Side-chain changes in a minibinder against a bacterial HTH rpiR-type domain-containing protein

Target sequence: MNKNQYYKRLILQNQIDDCRRVIDNSTNGRKTILLDTKQKEMFFELGTLFTAFLTKQDDKTHVKDLAKILSIPNATISRLFFEKDYLGFNKKKVLDALDSIERVSDKKFATLEEAQEKEVVC

Starting 89-residue binder: MSKIISLEELKKLKEKLEKNGDPKSDIQIALVDINEAIVRFAERNKKKMSKKKREEFEKRVAKVQKMIFKHKDKLLKLGKKYLEKEEKQ

Here is the predicted structure of the unmutated complex.
Amino acid sequence: MNKNQYYKRLILQNQIDDCRRVIDNSTNGRKTILLDTKQKEMFFELGTLFTAFLTKQDDKTHVKDLAKILSIPNATISRLFFEKDYLGFNKKKVLDALDSIERVSDKKFATLEEAQEKEVVC
Amino acid sequence: MSKIISLEELKKLKEKLEKNGDPKSDIQIALVDINEAIVRFAERNKKKMSKKKREEFEKRVAKVQKMIFKHKDKLLKLGKKYLEKEEKQ
Repeated sequence: MNKNQYYKRLILQNQIDDCRRVIDNSTNGRKTILLDTKQKEMFFELGTLFTAFLTKQDDKTHVKDLAKILSIPNATISRLFFEKDYLGFNKKKVLDALDSIERVSDKKFATLEEAQEKEVVC
Repeated sequence: MSKIISLEELKKLKEKLEKNGDPKSDIQIALVDINEAIVRFAERNKKKMSKKKREEFEKRVAKVQKMIFKHKDKLLKLGKKYLEKEEKQ
């Protein structure tokens, strides 16, 4: 993994971890969480970063494509990451979404390393 | 505070950072690349929005661009370990 891609992946991981801590630090004993304004902006930043990292210079990936990539309903992605006024979520579903983002991000970076190895051989 | 940093501004900043040749600039260059990708994301998605929704969306994106640069200090600490490993090779 080259230095620039390492820093990008690290920034993304830090944001994933920050968003995960919002859920993990909830001690109310309930299955749902109501996100405040600051927390909603943290999730917006994550959605923005993740979408930006899926597109190199290919301007064709949109928010609507994330549902297929993450195997998560489009409404869930839209409400969690992009809709400012939708605040209430099931904690397990949020953690599952964060795990899915993490898995896809790891796979994306592994694929970039494989492409670089093939160029060297060729 | 609420205006998206343009691709032209980001390109000029990147050129400045590349001229310096400072290893710490590598993290800042990565932050600029992320901000360029964020501008392209914003341009793609705002086309589908009403005027009111575009204005709100642009304010939120501009906040993200500024918040990305706030990660600089945390990344300098973590990137220090990475740079030290690279120098030994």

All structures and binding effects here were computed, and it would take experiments to confirm them.

Introducing p.Phe41Tyr + p.Arg60Tyr + p.Ile68Val gave a large decline in predicted binding relative to the parent sequence (the best so far, here the starting binder). Binder Phe41 had rested against target Thr48, Thr51, Val63 and Phe82, but tyrosine kept only Thr51. Tyr60 lacked arginine's hydrogen bond to the target Phe82 backbone, and the shorter Val68 hardly reached target Leu49. Any of these losses could have contributed.

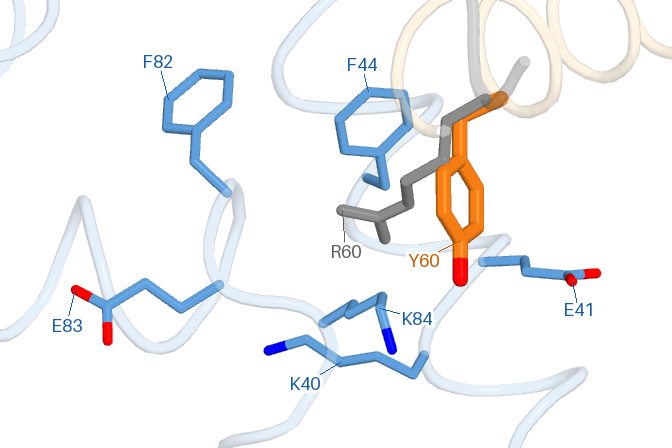
p.Arg60Tyr near target Glu41, Phe44, Phe82 and Lys84, with the old side chain gray, the new one orange and target residues blue. Each close-up shows one of several predicted models, with close polar atoms joined by dashes; only those that persist from model to model count as bonds in the text.

Against the target, p.Ile38Asn + p.Val61Leu + p.Lys74Ser was predicted to perform far worse than the parent sequence. Asn38 still met target Thr48, but with a polar amide replacing hydrocarbon. Leu61 only grazed target Phe44, where valine had packed, and Ser74 lost target Asn14. Poorer nonpolar packing seemed a plausible cause.

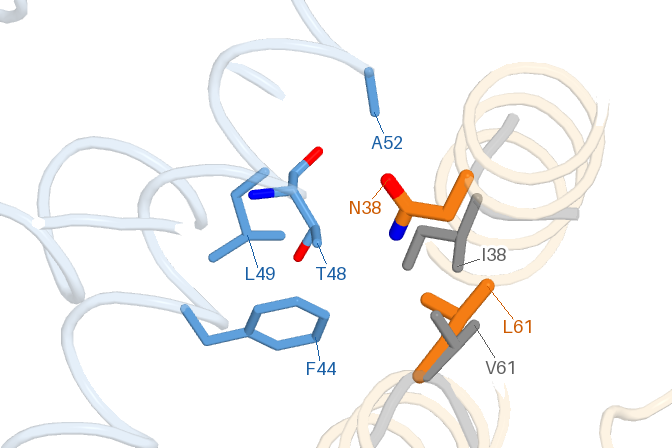
p.Ile38Asn and p.Val61Leu with target Phe44, Thr48, Leu49 and Ala52.

The design with p.Ile27Lys + p.Phe41Tyr + p.Leu75Val was probably looser than the parent sequence. Lys27 stayed on target Tyr7, bringing a charge to a nonpolar contact. Tyr41 traded target Val63 and Phe82 for Ala52, and Val75 traded target Leu10 for Tyr7. Their effects could not be separated.

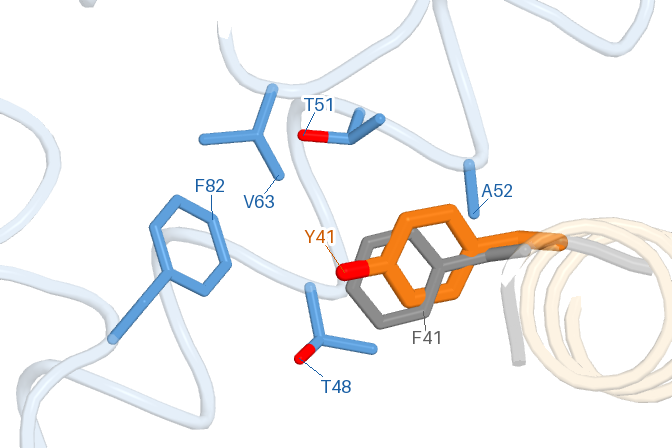
p.Phe41Tyr with target Thr48, Thr51, Ala52, Val63 and Phe82.

Introducing p.Ile29Lys + p.Lys48Arg + p.Phe57Trp lowered predicted binding. Binder position 29 still only brushed target Asn4, Arg48 kept a positive charge near target Lys64, and Trp57 lay on target Phe44 as phenylalanine had. These similar contacts did not explain the decline.

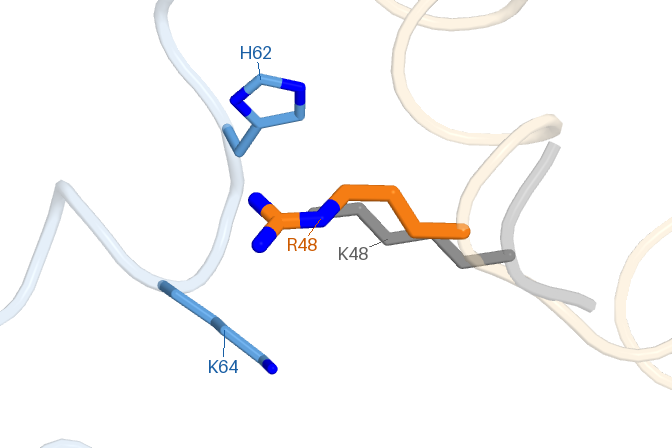
p.Lys48Arg with target His62 and Lys64.

The p.Ile27Trp + p.Val61Tyr design performed far worse than the parent sequence in the predictions. Trp27 remained on target Tyr7, but Tyr61 met target Thr48 instead of Phe44. Binder Phe57 also lost that phenylalanine, and binder Phe41 lost target Thr48, suggesting that the added bulk disturbed neighboring packing.

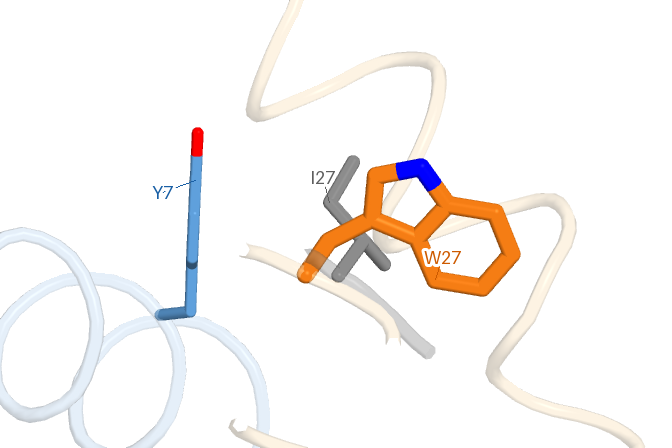
p.Ile27Trp beside target Tyr7.

With p.Asn45Arg + p.Val64Thr + p.His71Lys, predicted binding was tighter, and this design became the parent sequence. Arg45 reached target Val63 and Phe82, where asparagine had only skimmed Val63. Thr64 kept target Glu45 and exchanged Phe44 for Thr48. Lys71 gave up histidine's hydrogen bond to target Glu45, but hydrogen-bonded to target Asn14 and Gln15 and formed a salt bridge with Asp18. A long, positive side chain suits such a polar, acidic patch, although no change was tested alone.

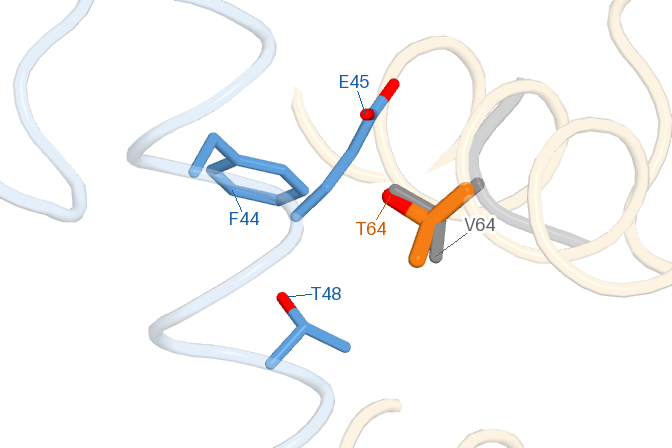
p.Val64Thr with target Phe44, Glu45 and Thr48.

Adding p.Ile34Asn + p.Lys74Ser brought a decline in computed binding. Binder Ile34 had packed against target Lys8, whereas asparagine only brushed it and the nearby Ile11, Leu49 and Ala52, a largely nonpolar setting ill suited to an amide. Ser74 again lost target Asn14.

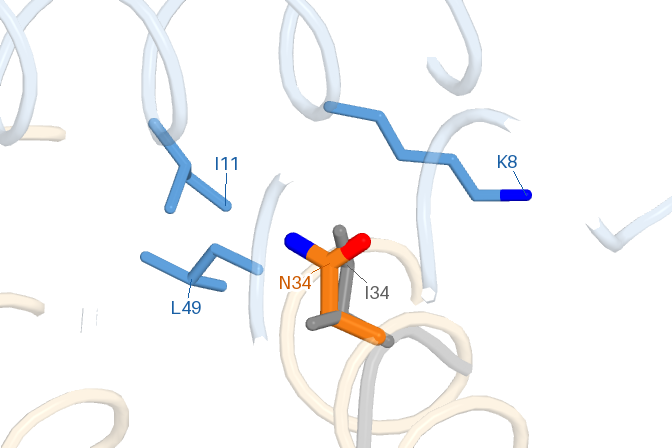
p.Ile34Asn among target Lys8, Ile11 and Leu49.

Against the target, p.Phe57Trp + p.Arg60Trp was predicted to do far worse than the parent sequence. Both tryptophans lay on target Phe44 and touched additional residues. However, Trp60 lacked the salt bridge to target Glu41 that arginine made in this parent, along with its hydrogen bond to the target Phe82 backbone. Extra surface apparently could not compensate.

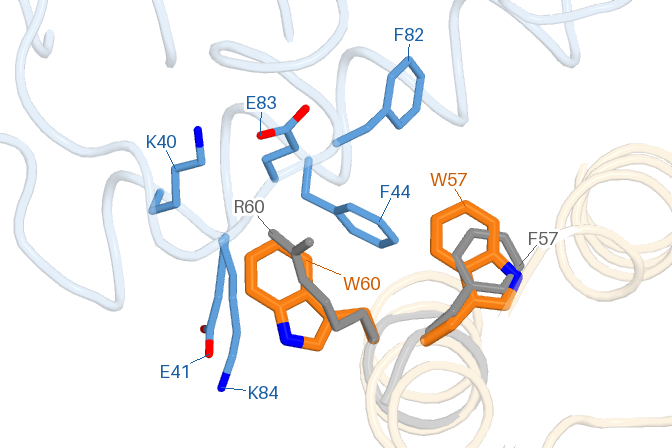
p.Arg60Trp and p.Phe57Trp with target Lys40, Glu41, Phe44, Phe82 and Lys84.

The design carrying p.Lys74Asn + p.Tyr82Leu + p.Glu86Gln was probably indistinguishable from the parent sequence, which was retained. Asn74 had only a weak hold on target Asn14, Leu82 packed on target Leu10 in place of Lys3 and Tyr6, and binder position 86 made no lasting contact either way. One patch of packing may have substituted for another.

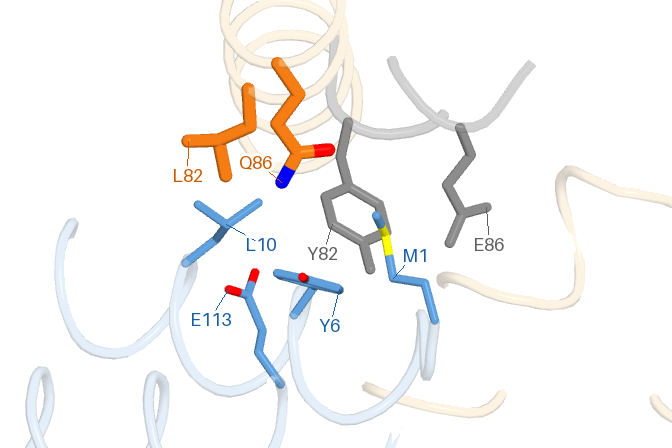
p.Tyr82Leu and p.Glu86Gln near target Tyr6, Leu10 and Glu113, with the old binder overlaid on the new pose.

Introducing p.Asp26Thr + p.Leu83Met + p.Glu86Gln produced no real shift in predicted binding, so these were not kept. Thr26 replaced a salt bridge to target Lys3 with packing on Lys3 and Tyr7, perhaps an even trade. Met83 touched target Lys3 as leucine had, and Gln86 stayed uninvolved.

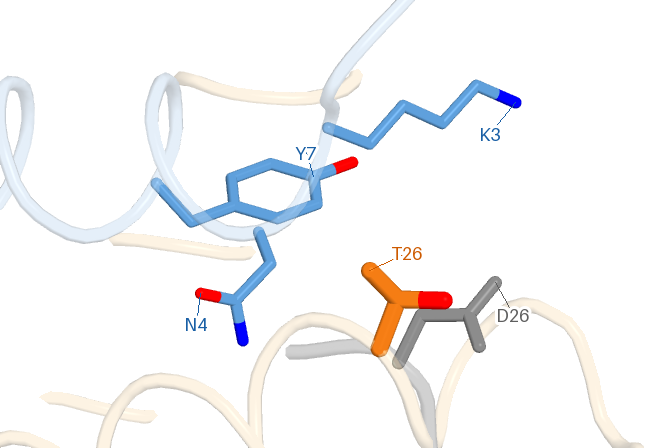
p.Asp26Thr with target Lys3, Asn4 and Tyr7.

The p.Arg60Glu + p.Glu86Gln design performed far worse than the parent sequence in the modelling. Gln86 had already appeared in neutral designs, which pointed to binder position 60. Glutamate gained a salt bridge with target Lys84, but lost the backbone hydrogen bond and set a negative charge beside target Glu41, likely turning attraction into repulsion.

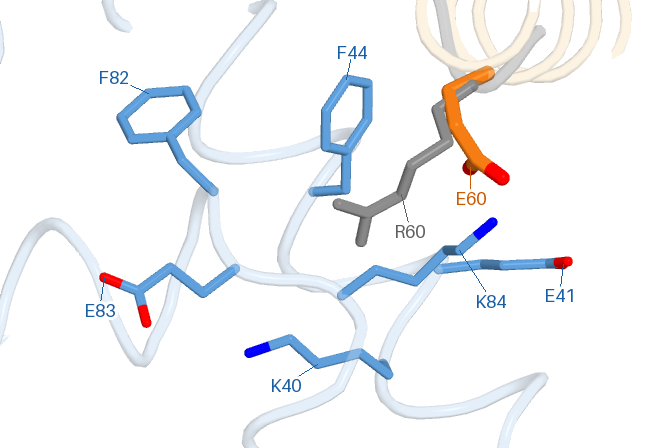
p.Arg60Glu with target Glu41, Phe44, Phe82 and Lys84.

With p.Arg45Met + p.Lys71Thr, binding was probably looser than for the parent sequence. Met45 kept target Val63 but not Phe82. Thr71 appeared too short for lysine's job, losing the hydrogen bonds to target Asn14 and Gln15 and the salt bridge with Asp18.

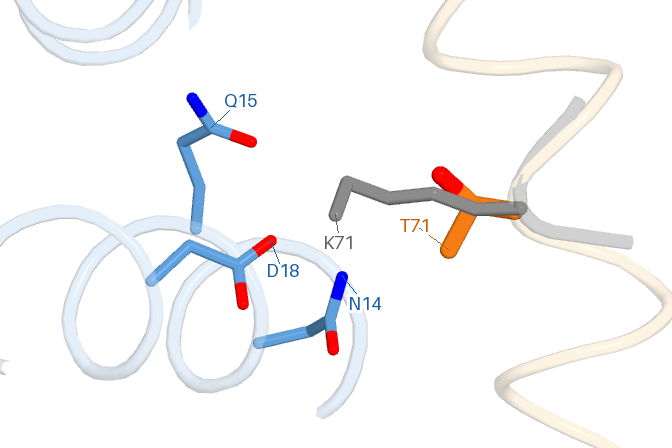
p.Lys71Thr with target Asn14, Gln15 and Asp18.

Introducing p.Arg45Ile + p.Arg60Ser + p.Lys74Ser caused a large drop in predicted binding. Ile45 lost target Phe82, and Ser74 lost target Asn14. Ser60 hydrogen-bonded to target Lys84 but reached neither Glu41 nor the Phe82 backbone. Aromatic, acidic and small replacements for binder Arg60 had now all accompanied large declines, suggesting that its reach and positive, hydrogen-donating tip mattered.

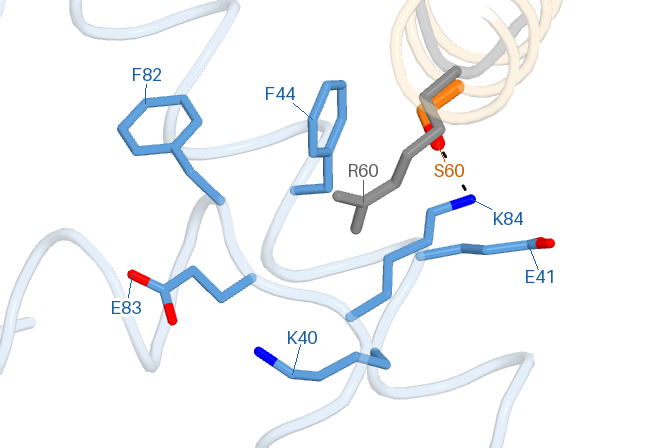
p.Arg60Ser with target Glu41, Phe44, Phe82 and Lys84.

Against the target, p.Lys71Pro + p.Lys74Tyr was expected to perform worse than the parent sequence. Tyr74 added a hydrogen bond to target Asn14, but Pro71 made none of lysine's contacts with target Asn14, Gln15 and Asp18. Proline also lacks a backbone NH and may have strained the binder's third helix.

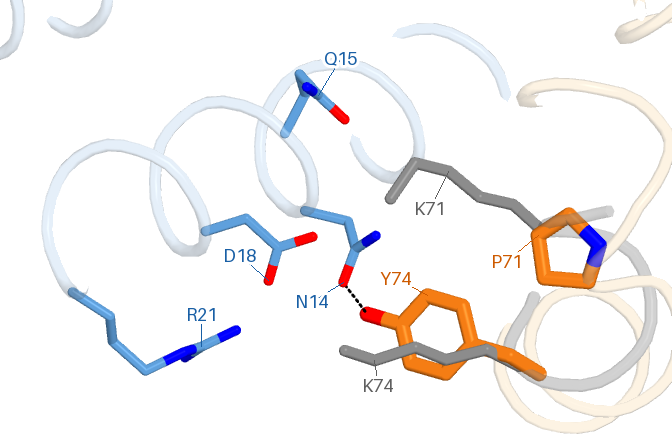
p.Lys74Tyr and p.Lys71Pro with target Asn14, Gln15, Asp18 and Arg21.

The design with p.Arg45Met + p.Thr64Trp + p.Gly79Leu was probably looser than the parent sequence. Met45 again lost target Phe82, Trp64 exchanged target Thr48 for Leu49, and Leu79 packed on target Tyr7, which glycine had scarcely touched. Binder Lys71 lost its hydrogen bond to target Asn14, so the larger side chains may have nudged the helix.

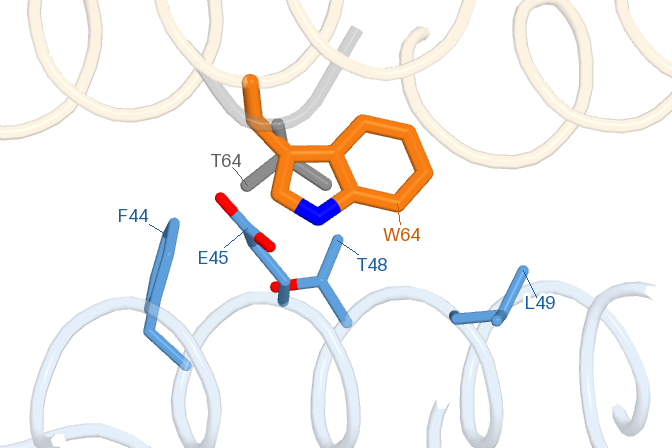
p.Thr64Trp with target Phe44, Glu45, Thr48 and Leu49.

Introducing p.Arg40Ser + p.Arg45Ala + p.Leu78His left predicted binding about the same, and the parent sequence stood. Binder position 40 had no stable contact before or after, and His78 sat on target Leu10 as leucine had. Ala45 lost target Val63 and Phe82 with no evident penalty, hinting that the earlier gain owed more to binder Lys71 or Thr64 than to Arg45.

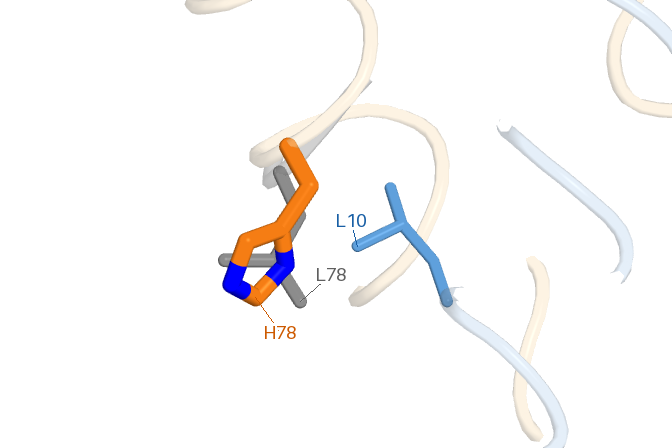
p.Leu78His beside target Leu10.

The p.Ala30Ile + p.Phe41Tyr design performed better in the predictions and became the parent sequence. Binder Ala30 had touched only target Tyr7, whereas isoleucine also reached Lys3 and Asn4. Tyr41 kept target Thr48 and Thr51 and traded Val63 and Phe82 for Ala52, while binder Ile34 gained target Phe53 and binder Ile68 and Lys71 gained target Ile11. Ile30 plausibly filled spare room, but Tyr41's earlier appearances in weaker designs came with other changes, so its share remained unknown.

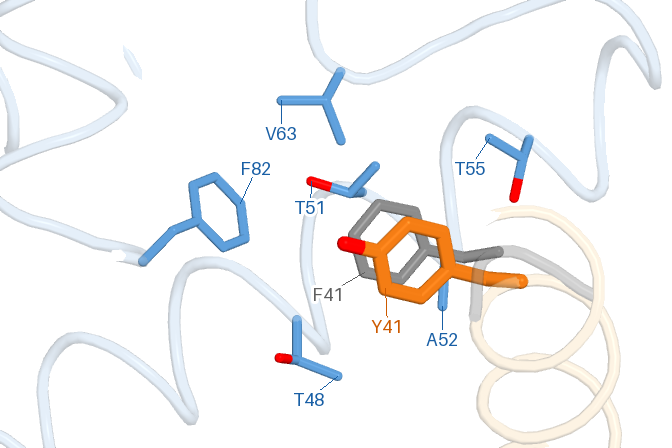
p.Phe41Tyr with target Thr48, Thr51, Ala52, Val63 and Phe82.

With p.Asp22Thr + p.Lys74Met + p.Tyr82Asp, binding was probably looser than for the new parent sequence. Binder loop position 22 made no lasting contact either way. Met74 packed on target Leu10, Ile11 and Asn14, but lost the salt bridge to target Asp18 that lysine made in this parent. Asp82 only grazed target Tyr6, where tyrosine had packed.

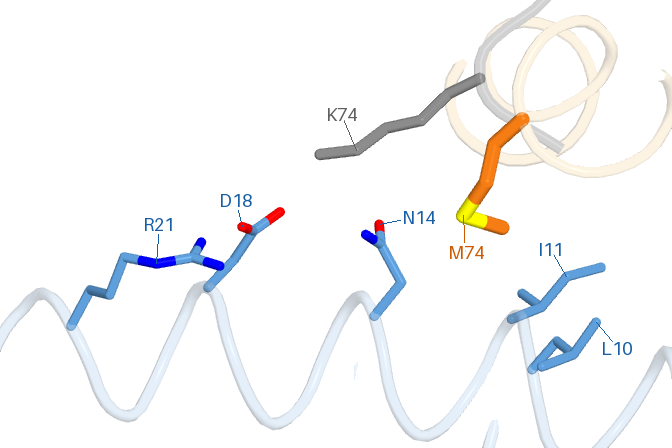
p.Lys74Met with target Leu10, Ile11, Asn14, Asp18 and Arg21.

Introducing just p.Lys74Met + p.Tyr82Asp also lowered predicted binding, so the loop change was not needed for a decline. Asp82 now hydrogen-bonded to target Tyr6 and packed on it and Leu112, while Met74 met only target Asn14. In both designs, the bridges from binder Lys74 to target Asp18 and from binder Asp26 to target Lys3 disappeared, a possible shared cause.

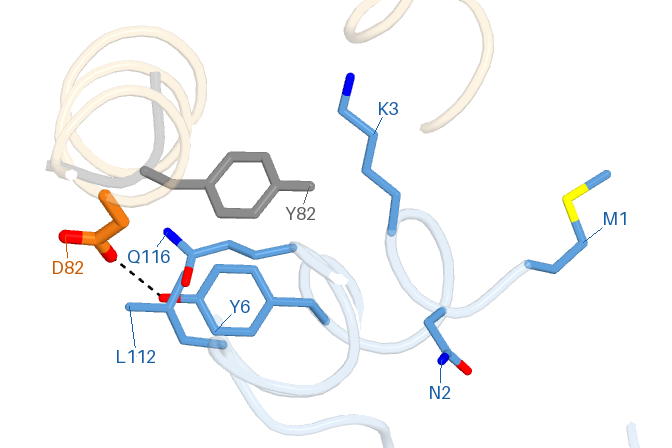
p.Tyr82Asp with target Lys3, Tyr6, Leu112 and Gln116.

The best design overall carried p.Ala30Ile + p.Phe41Tyr + p.Asn45Arg + p.Val64Thr + p.His71Lys. It was predicted to bind far better than the starting binder, with a confidently modelled interface.

Final sequence: MSKIISLEELKKLKEKLEKNGDPKSDIQIILVDINEAIVRYAERRKKKMSKKKREEFEKRVAKTQKMIFKKKDKLLKLGKKYLEKEEKQ

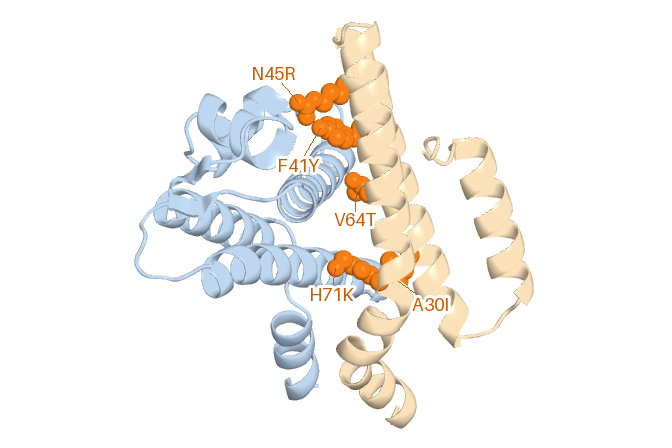
The final complex, with the target pale blue, the binder pale orange and side chains that differ from the start as orange spheres.

The predictions favored long, positive side chains facing the target's acidic residues: binder Arg60 against target Glu41 and the Phe82 backbone, and binder Lys71, supported by Lys74, against target Asn14, Gln15 and Asp18. They also favored closely fitted packing, with binder Ile27, Ile30, Ile34, Ile68 and Leu75 along the target surface formed by Tyr7, Ile11 and Leu49, binder Phe57 and Val61 on target Phe44, and binder Ile38, Tyr41 and Thr64 around target Thr48. Binder positions 26, 40, 45, 78, 83 and 86 appeared more forgiving. With the caveat that changes always came in groups, the predictions argued against replacing binder Arg60 or Lys71, putting asparagine at 34 or 38, enlarging 57, 61 or 64, and pairing methionine at 74 with aspartate at 82.